Interviewer: The target is a thioredoxin domain-containing protein from Arcobacter, possibly just one domain of it.

Target sequence: MKAISNLEQIKEIIASREALIIYFSSKSCSVCKVLKPKIEKEVSSYFDKISFFEIKIEESLEISSYFTVFQAPTILFYLDGKEFLKEGKNISISAFINAIKRPYEMFYGE

Starting nanobody, numbered sequentially along the chain: QVQLQESGGGLVQAGGSLRLSCAASGSIAGVYELGWYRQAPGKQRELVAAIFRGDITMYANSVKGRFTISRDNAANTVYLQMNSLKPEDTAVYYCNVYGVGSSSPSWEYWGQGTQVTVSS

Co-folded model of the target and the binder:
């Protein structure tokens, strides 16, 4: 019996159309450890329906390849089965929150 | 700074069609979101349709199947095709551009609005 992979769980959430954030990190990314808890805190303070996954690129090459993510940090936002946002490099948390707020409110606010 | 100018509004009978245009003074290629909003008398402004990067579209439930948002990046123009119009679609329609950046603040610009009136 094989364990259910994170990729299978992520695909199920995308198929359900619910909101999903995938945060890609790596051991070589010095800023990723500091950035992750800030993102999680800010997201949870504004939104209560978003699933959050952290994926370490070197530990999950299948997932990184599937989403075509080759650098850390990279953050993806999925909603309604669609990739709304893919940001990397110097992620602005406030800009990210503002960008996802609009489609989130359209999808859930009714 | 981007300036937005809507056009194509007017009076139309129920069941009719209109196409709104929003001309931008600068490039709309690569912006995060282009949107159409509307505000009826005595009501709050509401999102009607949006087109995001990668041509991902979302629609308010009240207009799904009747309205289509599109863009022409070469013309710096975003469109709203409105079919099967109903009296409840009567409103001022506004064009909106929203941008995000990793190293700069987000920005937003609005058009002046164009009136759409649907008679019964």
């Amino acid at each position: 019996m094989k364990a259910i992979s994170n990729l299978e769980q992520i695909k199920e959430i995308i198929a359900s159309r619910e909101a999903l954030i995938i945060y890609f990190s790596s051991k070589s990314c010095s800023v990723c450890k500091v950035l992750k808890p800030k993102i999680e805190k800010e997201v949870s303070s504004y939104f209560d329906k978003i699933s959050f996954f952290e994926i370490k690129i070197e530990e999950s090459l299948e997932i990184s390849s599937y989403f075509t993510v080759f650098q850390a940090p990279t953050i993806l936002f999925y909603l309604d089965g669609k990739e709304f946002l893919k940001e990397g490099k110097n992620i602005s948390i406030s800009a990210f929150i503002n960008a996802i707020k609009r489609p989130y409110e359209m999808f859930y606010g009714e | 700074q981007v300036q937005l100018q809507e056009s194509g509004g007017g009076l139309v009978q129920a069941g009719g069609s209109l196409r709104l245009s929003c001309a931008a003074s600068g490039s709309i290629a690569g912006v995060y979101e282009l949107g159409w909003y509307r505000q009826a008398p005595g009501k709050q402004r509401e999102l009607v349709a949006a087109i995001f990067r990668g041509d991902i579209t979302m629609y308010a439930n009240s207009v799904k199947g009747r309205f289509t948002i599109s863009r022409d990046n070469a013309a710096n123009t975003v469109y709203l095709q409105m079919n099967s119009l109903k009296p409840e679609d009567t409103a001022v329609y506004y064009c909106n551009v929203y941008g995000v950046g990793s190293s700069s603040p987000s920005w937003e610009y609005w058009g002046q609005g164009t009136q759409v009136t649907v008679s019964s």

Designer: All structures and binding effects here are computational predictions, not experimental measurements.

Interviewer: In the model, does E33Q/I56L/S102N tighten or loosen the complex?

Designer: It loosens it, leaving no reliable pose. In the parent sequence, the binder's CDR1 residue E33 forms a salt bridge with target R102, and I56 in CDR2 rests against target K82 and F84. S102 in CDR3 has no steady partner. Glutamine removes the charge and leucine moves a branch point, but I can't separate their effects.

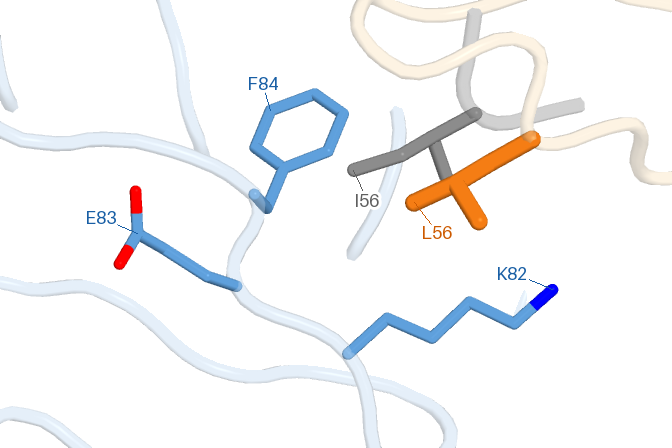
I56L beside target K82, E83 and F84, with the old side chain gray, the new one orange and target residues blue. These views use one predicted model apiece and draw its polar contacts as dashes; the text counts only contacts that most of the models share.

Interviewer: Might Y32V/F52L/Y98L make this a weaker binder?

Designer: Yes, it's predicted to be weaker, again without a dependable pose. Three aromatic rings go at once: Y32 in CDR1 touches and hydrogen-bonds to target A99, F52 in CDR2 lies against target F84 and P103, and Y98 in CDR3 meets target R102. Smaller side chains may leave gaps, though no single replacement can be blamed.

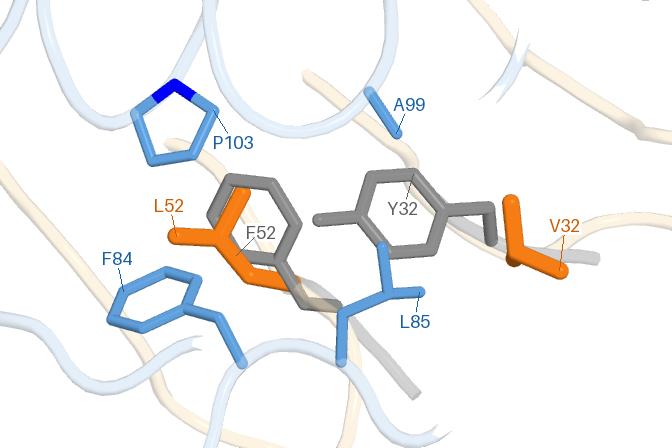
F52L and Y32V laid onto the earlier design's pose, near target F84, L85, A99 and P103.

Interviewer: Quick check on T57N: gain, loss or wash?

Designer: A large predicted gain, so this becomes the parent sequence. In CDR2, T57's backbone hydrogen-bonds to target K82, whereas N57 has no lasting contact. Nearby, though, binder R53 now engages a target strand, with a salt bridge and backbone hydrogen bond to E83 and packing against F84. I infer that asparagine lets the loop settle differently.

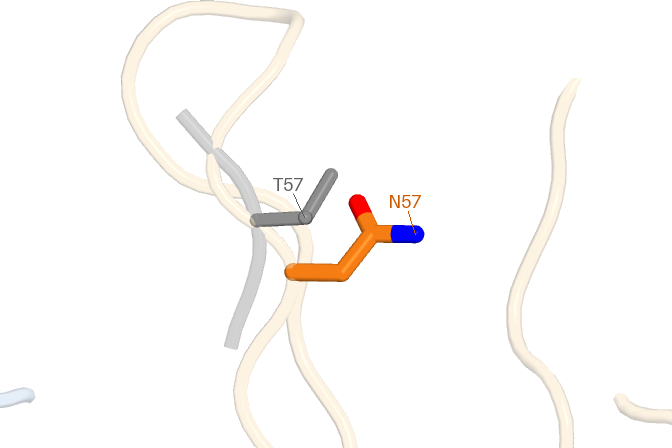
T57N, with no target residue close enough to be drawn.

Interviewer: How is binding affected by F52Y/Y98V/S102Y?

Designer: Negatively, the model says. Y52 keeps target F84 and P103 but loses the parent's contact with R102. V98 only grazes R102, where tyrosine covered both it and A99, and binder E33 stops packing there too. Binder position 102 stays peripheral. Thinner cover around the target's arginine is a plausible cause.

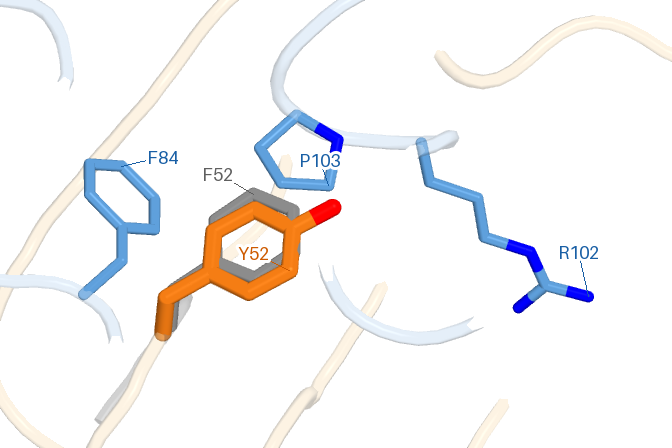
F52Y beside target F84, R102 and P103.

Interviewer: Should Y32L/N96L/S102N be considered a gain-of-binding variant?

Designer: No, predicted binding drops sharply. L32 still touches target A99 but exchanges L85 for F84 and loses the hydrogen bond. In CDR3, L96 can't replace asparagine's hydrogen bond to target R102, while N102 touches nothing consistently. The pose shifts and binder R53 releases target E83. The new contacts in CDR2 apparently don't make up for those polar anchors.

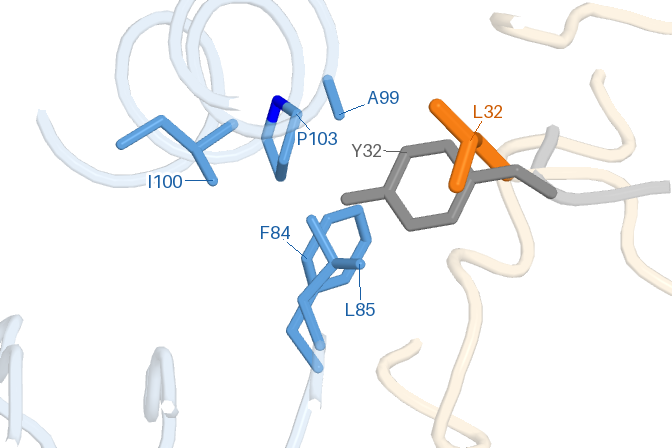
Y32L near target F84, L85, A99, I100 and P103.

Interviewer: Does Y32F alone tighten or loosen the modelled complex?

Designer: It loosens it greatly. The ring still sits against target L85 and A99, but without the hydroxyl, the hydrogen bond to A99's backbone disappears. Binder R53 also leaves E83 and F84 for target E87. That suggests the hydroxyl fixes CDR1 against the target helix in a way packing alone can't.

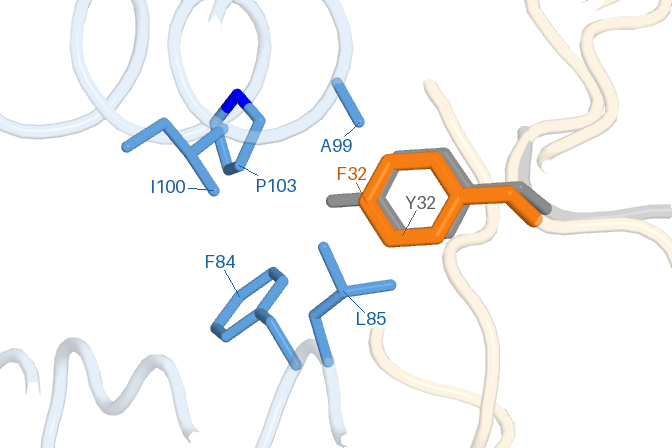
Y32F near target F84, L85, A99, I100 and P103.

Interviewer: I wonder whether F52V makes a weaker binder.

Designer: Much weaker in the prediction, with no trustworthy pose. Phenylalanine reaches from target F84 on the strand to R102 and P103 on the helix. Valine is also hydrophobic, but probably too short to span that distance.

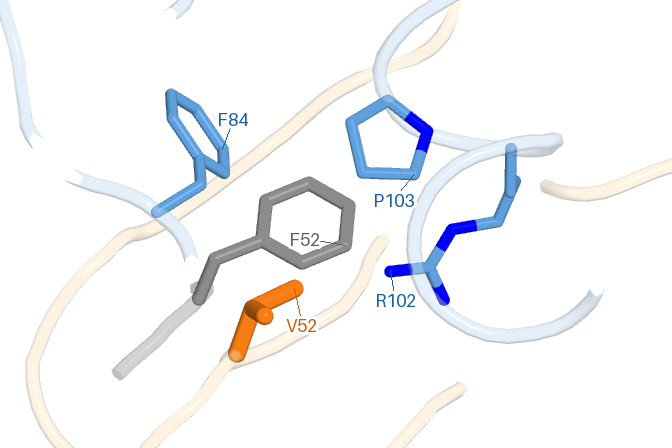
F52V beside target F84, R102 and P103.

Interviewer: And Y59V: gain, loss or wash?

Designer: A large computed loss. This CDR2 position only brushes target M106 with either side chain. Elsewhere, binder Y32 loses its hydrogen bond to A99 and R53 loses its bonds to E83, while F52 picks up M106. The effect looks indirect, perhaps through the way tyrosine supports the loop.

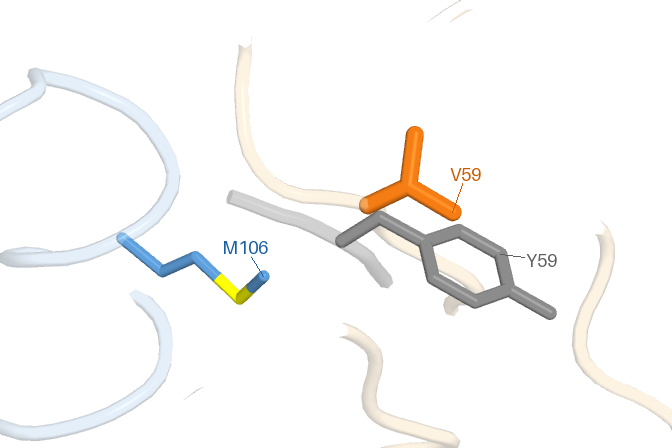
Y59V near target M106.

Interviewer: What does R53F do to binding?

Designer: The model has it falling steeply. Arginine supplies the salt bridge and backbone hydrogen bond to target E83 and leans on F84. Phenylalanine can form neither bond and hardly reaches F84. This acidic stretch of strand seems to suit a long, positively charged partner.

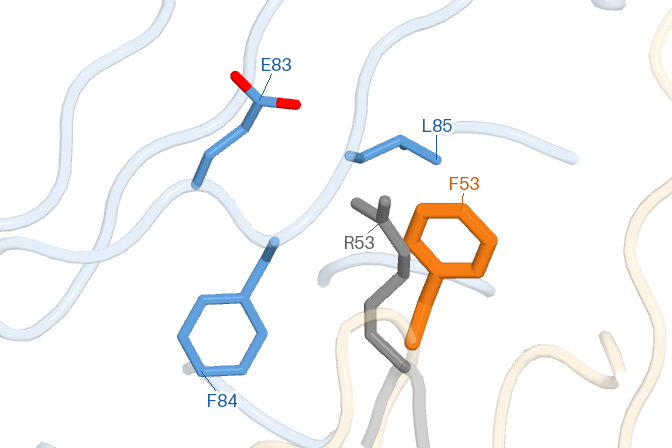
R53F beside target E83, F84 and L85.

Interviewer: Does Y59F count as a gain-of-binding variant?

Designer: No, it's predicted to lose a great deal, and no convincing pose emerges. Only a hydroxyl is removed, from a residue that scarcely meets target M106. The contacts don't explain this, but keeping the ring evidently isn't enough.

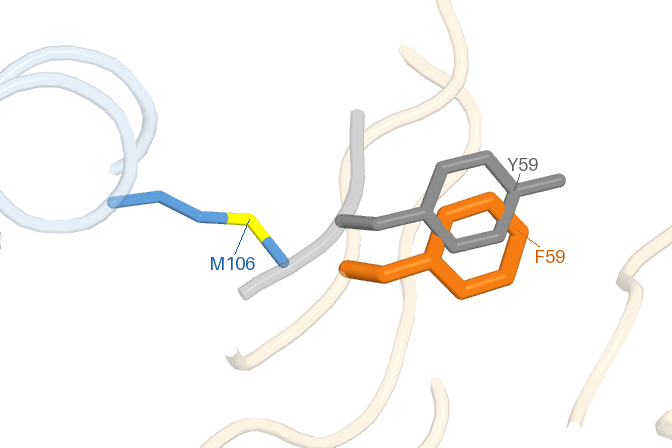
Y59F near target M106.

Interviewer: Does Y59S tighten or loosen the complex in the model?

Designer: It loosens it substantially. Serine still skims target M106, but the pose moves. Binder Y32 comes away from L85 and A99, and binder K64 ends up near the like-charged target R17, although N57 gains a backbone hydrogen bond to K82. Since valine, phenylalanine and serine all fare badly, I infer that the whole tyrosine, ring and hydroxyl together, helps hold the binding geometry.

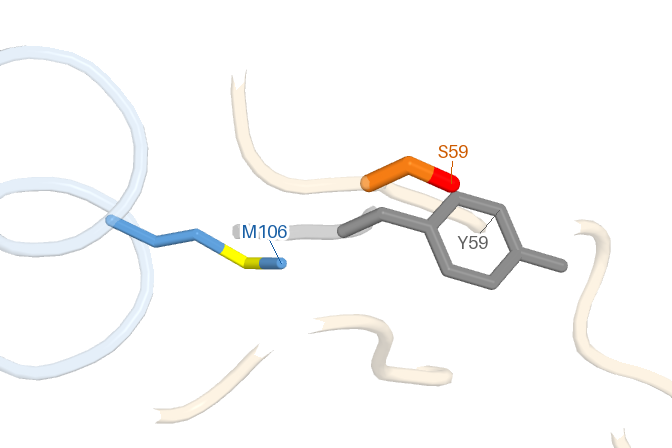
Y59S near target M106.

Interviewer: Would E33M/Y98L/S103G give a weaker binder?

Designer: Not weaker; it's predicted to be stronger, and it becomes the parent sequence. M33 gives up the salt bridge but still lies along target R102. L98 keeps R102 while losing A99, and G103 in CDR3 just brushes target N90. Binder R53 moves from E83 and F84 to a salt bridge with E87.

Arginine has a hydrocarbon stem that methionine and leucine may suit, while binder Y37, N96 and E108 look after its charged tip. Still, no replacement earns the credit alone. Y98L also appears in a losing combination, and R53 makes the same move with Y32F.

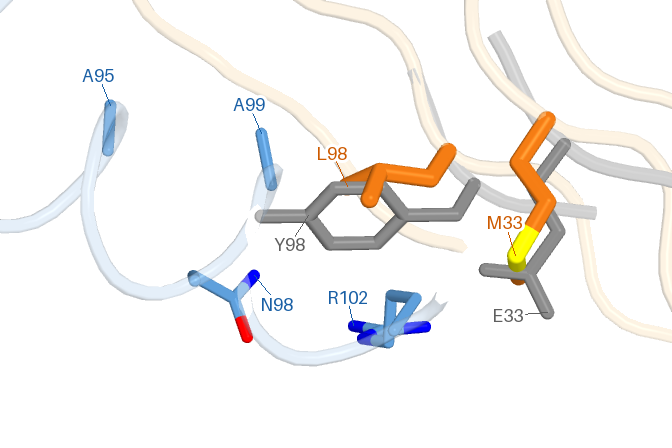
Y98L and E33M near target A95, N98, A99 and R102.

Interviewer: Now M33I: gain, loss or wash?

Designer: A heavy predicted loss. Isoleucine still contacts target R102, yet target E87 loses both its salt bridge with binder R53 and the backbone hydrogen bond that binder S102 makes in this parent. Branching close to the backbone may fit worse than methionine's flexible chain and nudge the loops out of place.

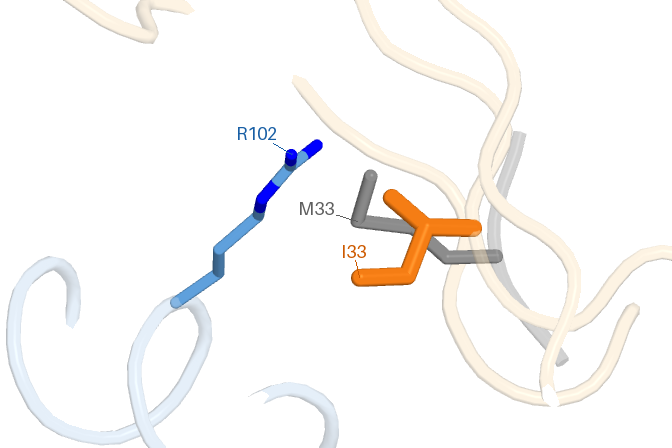
M33I beside target R102.

Interviewer: How does binding respond to F52W?

Designer: Negatively, by the model. Tryptophan retains target F84, R102 and P103 and adds M106. But binder L98 leaves R102, V100 leaves target I91, and R53 returns from E87 to E83 and F84. The larger ring seems to gain surface at CDR3's expense.

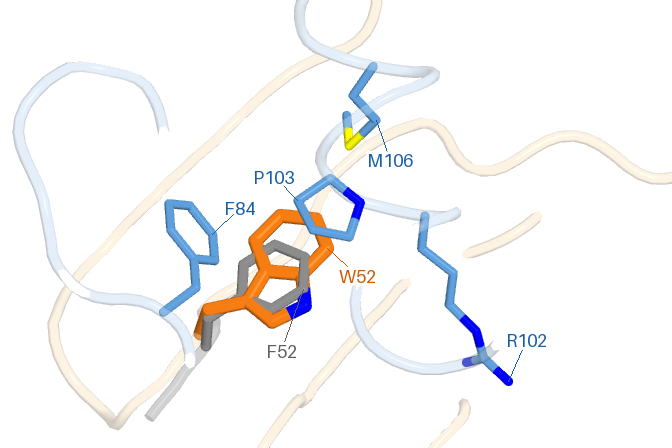
F52W beside target F84, R102, P103 and M106.

Interviewer: Is M33D/L98F/W107Y a gain-of-binding variant?

Designer: No, it loses a lot of predicted binding. Aspartate has the charge to complement target R102 but hardly reaches it, probably being too short. F98 keeps R102 and adds target N98, while CDR3 position 107 has no steady contact either way. Binder Y32 loses its hold on L85 and A99, which may matter most, though I can't say which replacement causes that.

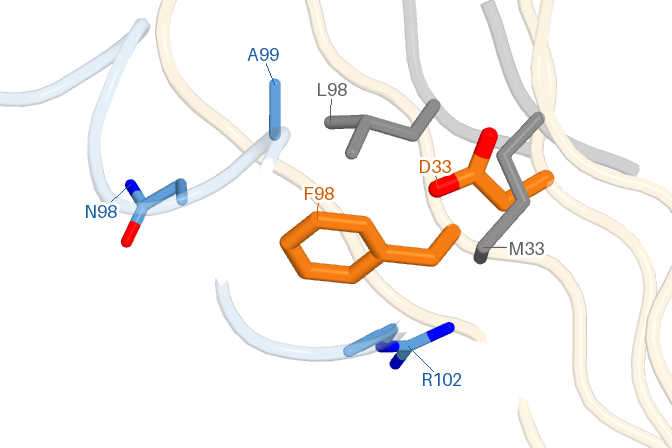
L98F and M33D near target N98, A99 and R102.

Interviewer: Does A29S/G99N/G103S tighten or loosen the computed complex?

Designer: Neither; it's about unchanged, and the parent sequence stays. Binder positions 29 in CDR1 and 99 in CDR3 have no stable target contact before or after, and S103 loses only a glancing touch on target N90. This hints that glycine 103 contributes little to the earlier gain.

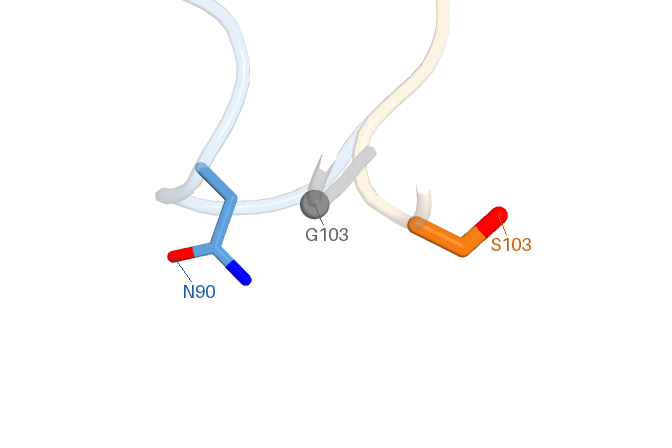
G103S near target N90.

Interviewer: Might M33T/L98Y/S104T weaken the binder?

Designer: Yes, markedly so in the prediction. T33 and Y98 both still meet target R102, and CDR3 position 104 stays out of steady contact. However, binder Y32's hydrogen bond to A99 and S102's backbone hydrogen bond to E87 both disappear. Threonine branches like isoleucine, so it may cause a similar problem, but it isn't tested alone.

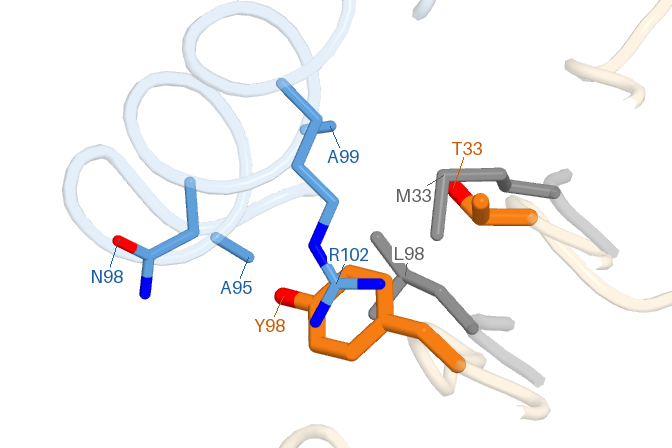
L98Y and M33T near target A95, N98, A99 and R102.

Interviewer: Which design comes out best overall?

Designer: The one carrying E33M/T57N/Y98L/S103G. It's predicted to bind far better than the starting nanobody, with a confidently modelled interface.

Final sequence: QVQLQESGGGLVQAGGSLRLSCAASGSIAGVYMLGWYRQAPGKQRELVAAIFRGDINMYANSVKGRFTISRDNAANTVYLQMNSLKPEDTAVYYCNVLGVGSGSPSWEYWGQGTQVTVSS

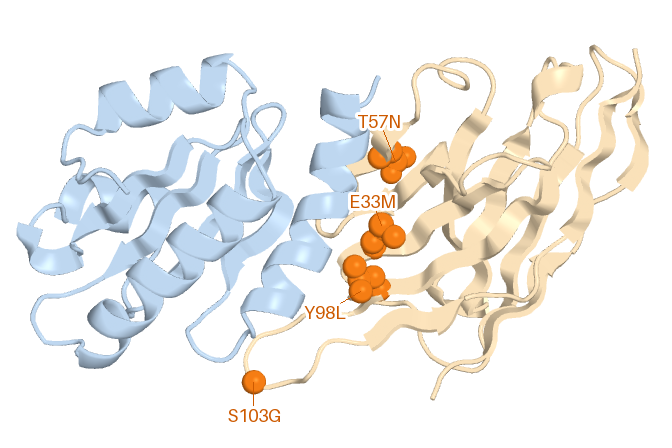
The final complex, with the target pale blue, the binder pale orange and side chains that differ from the start as orange spheres.

Interviewer: So what does this target want from a binder?

Designer: The predictions favor gripping its helix and the neighboring strand together. Around target R102, they favor flexible, nonpolar packing from binder M33 and L98, with hydrogen bonds from Y37 and N96 and a salt bridge from E108. Target A99 calls for tyrosine at binder 32, hydroxyl included, with V100 alongside.

The hydrophobic patch of target F84, P103, M106 and F107 is covered by binder F52 and M58, flanked by L47 and I56. Phenylalanine looks the best size at 52. The acidic strand favors arginine at binder 53, joined at target E87 by hydrogen bonds from S102. Binder N57 and Y59 are favored too, despite little direct contact.

The predictions argue against shrinking or enlarging binder 52, short or beta-branched residues at 33, removing the charge at 53, and replacing tyrosine at 32 or 59. They also caution against chasing extra contacts: binder 52 reaches target M106 in many variants, and all of those are predicted to bind worse.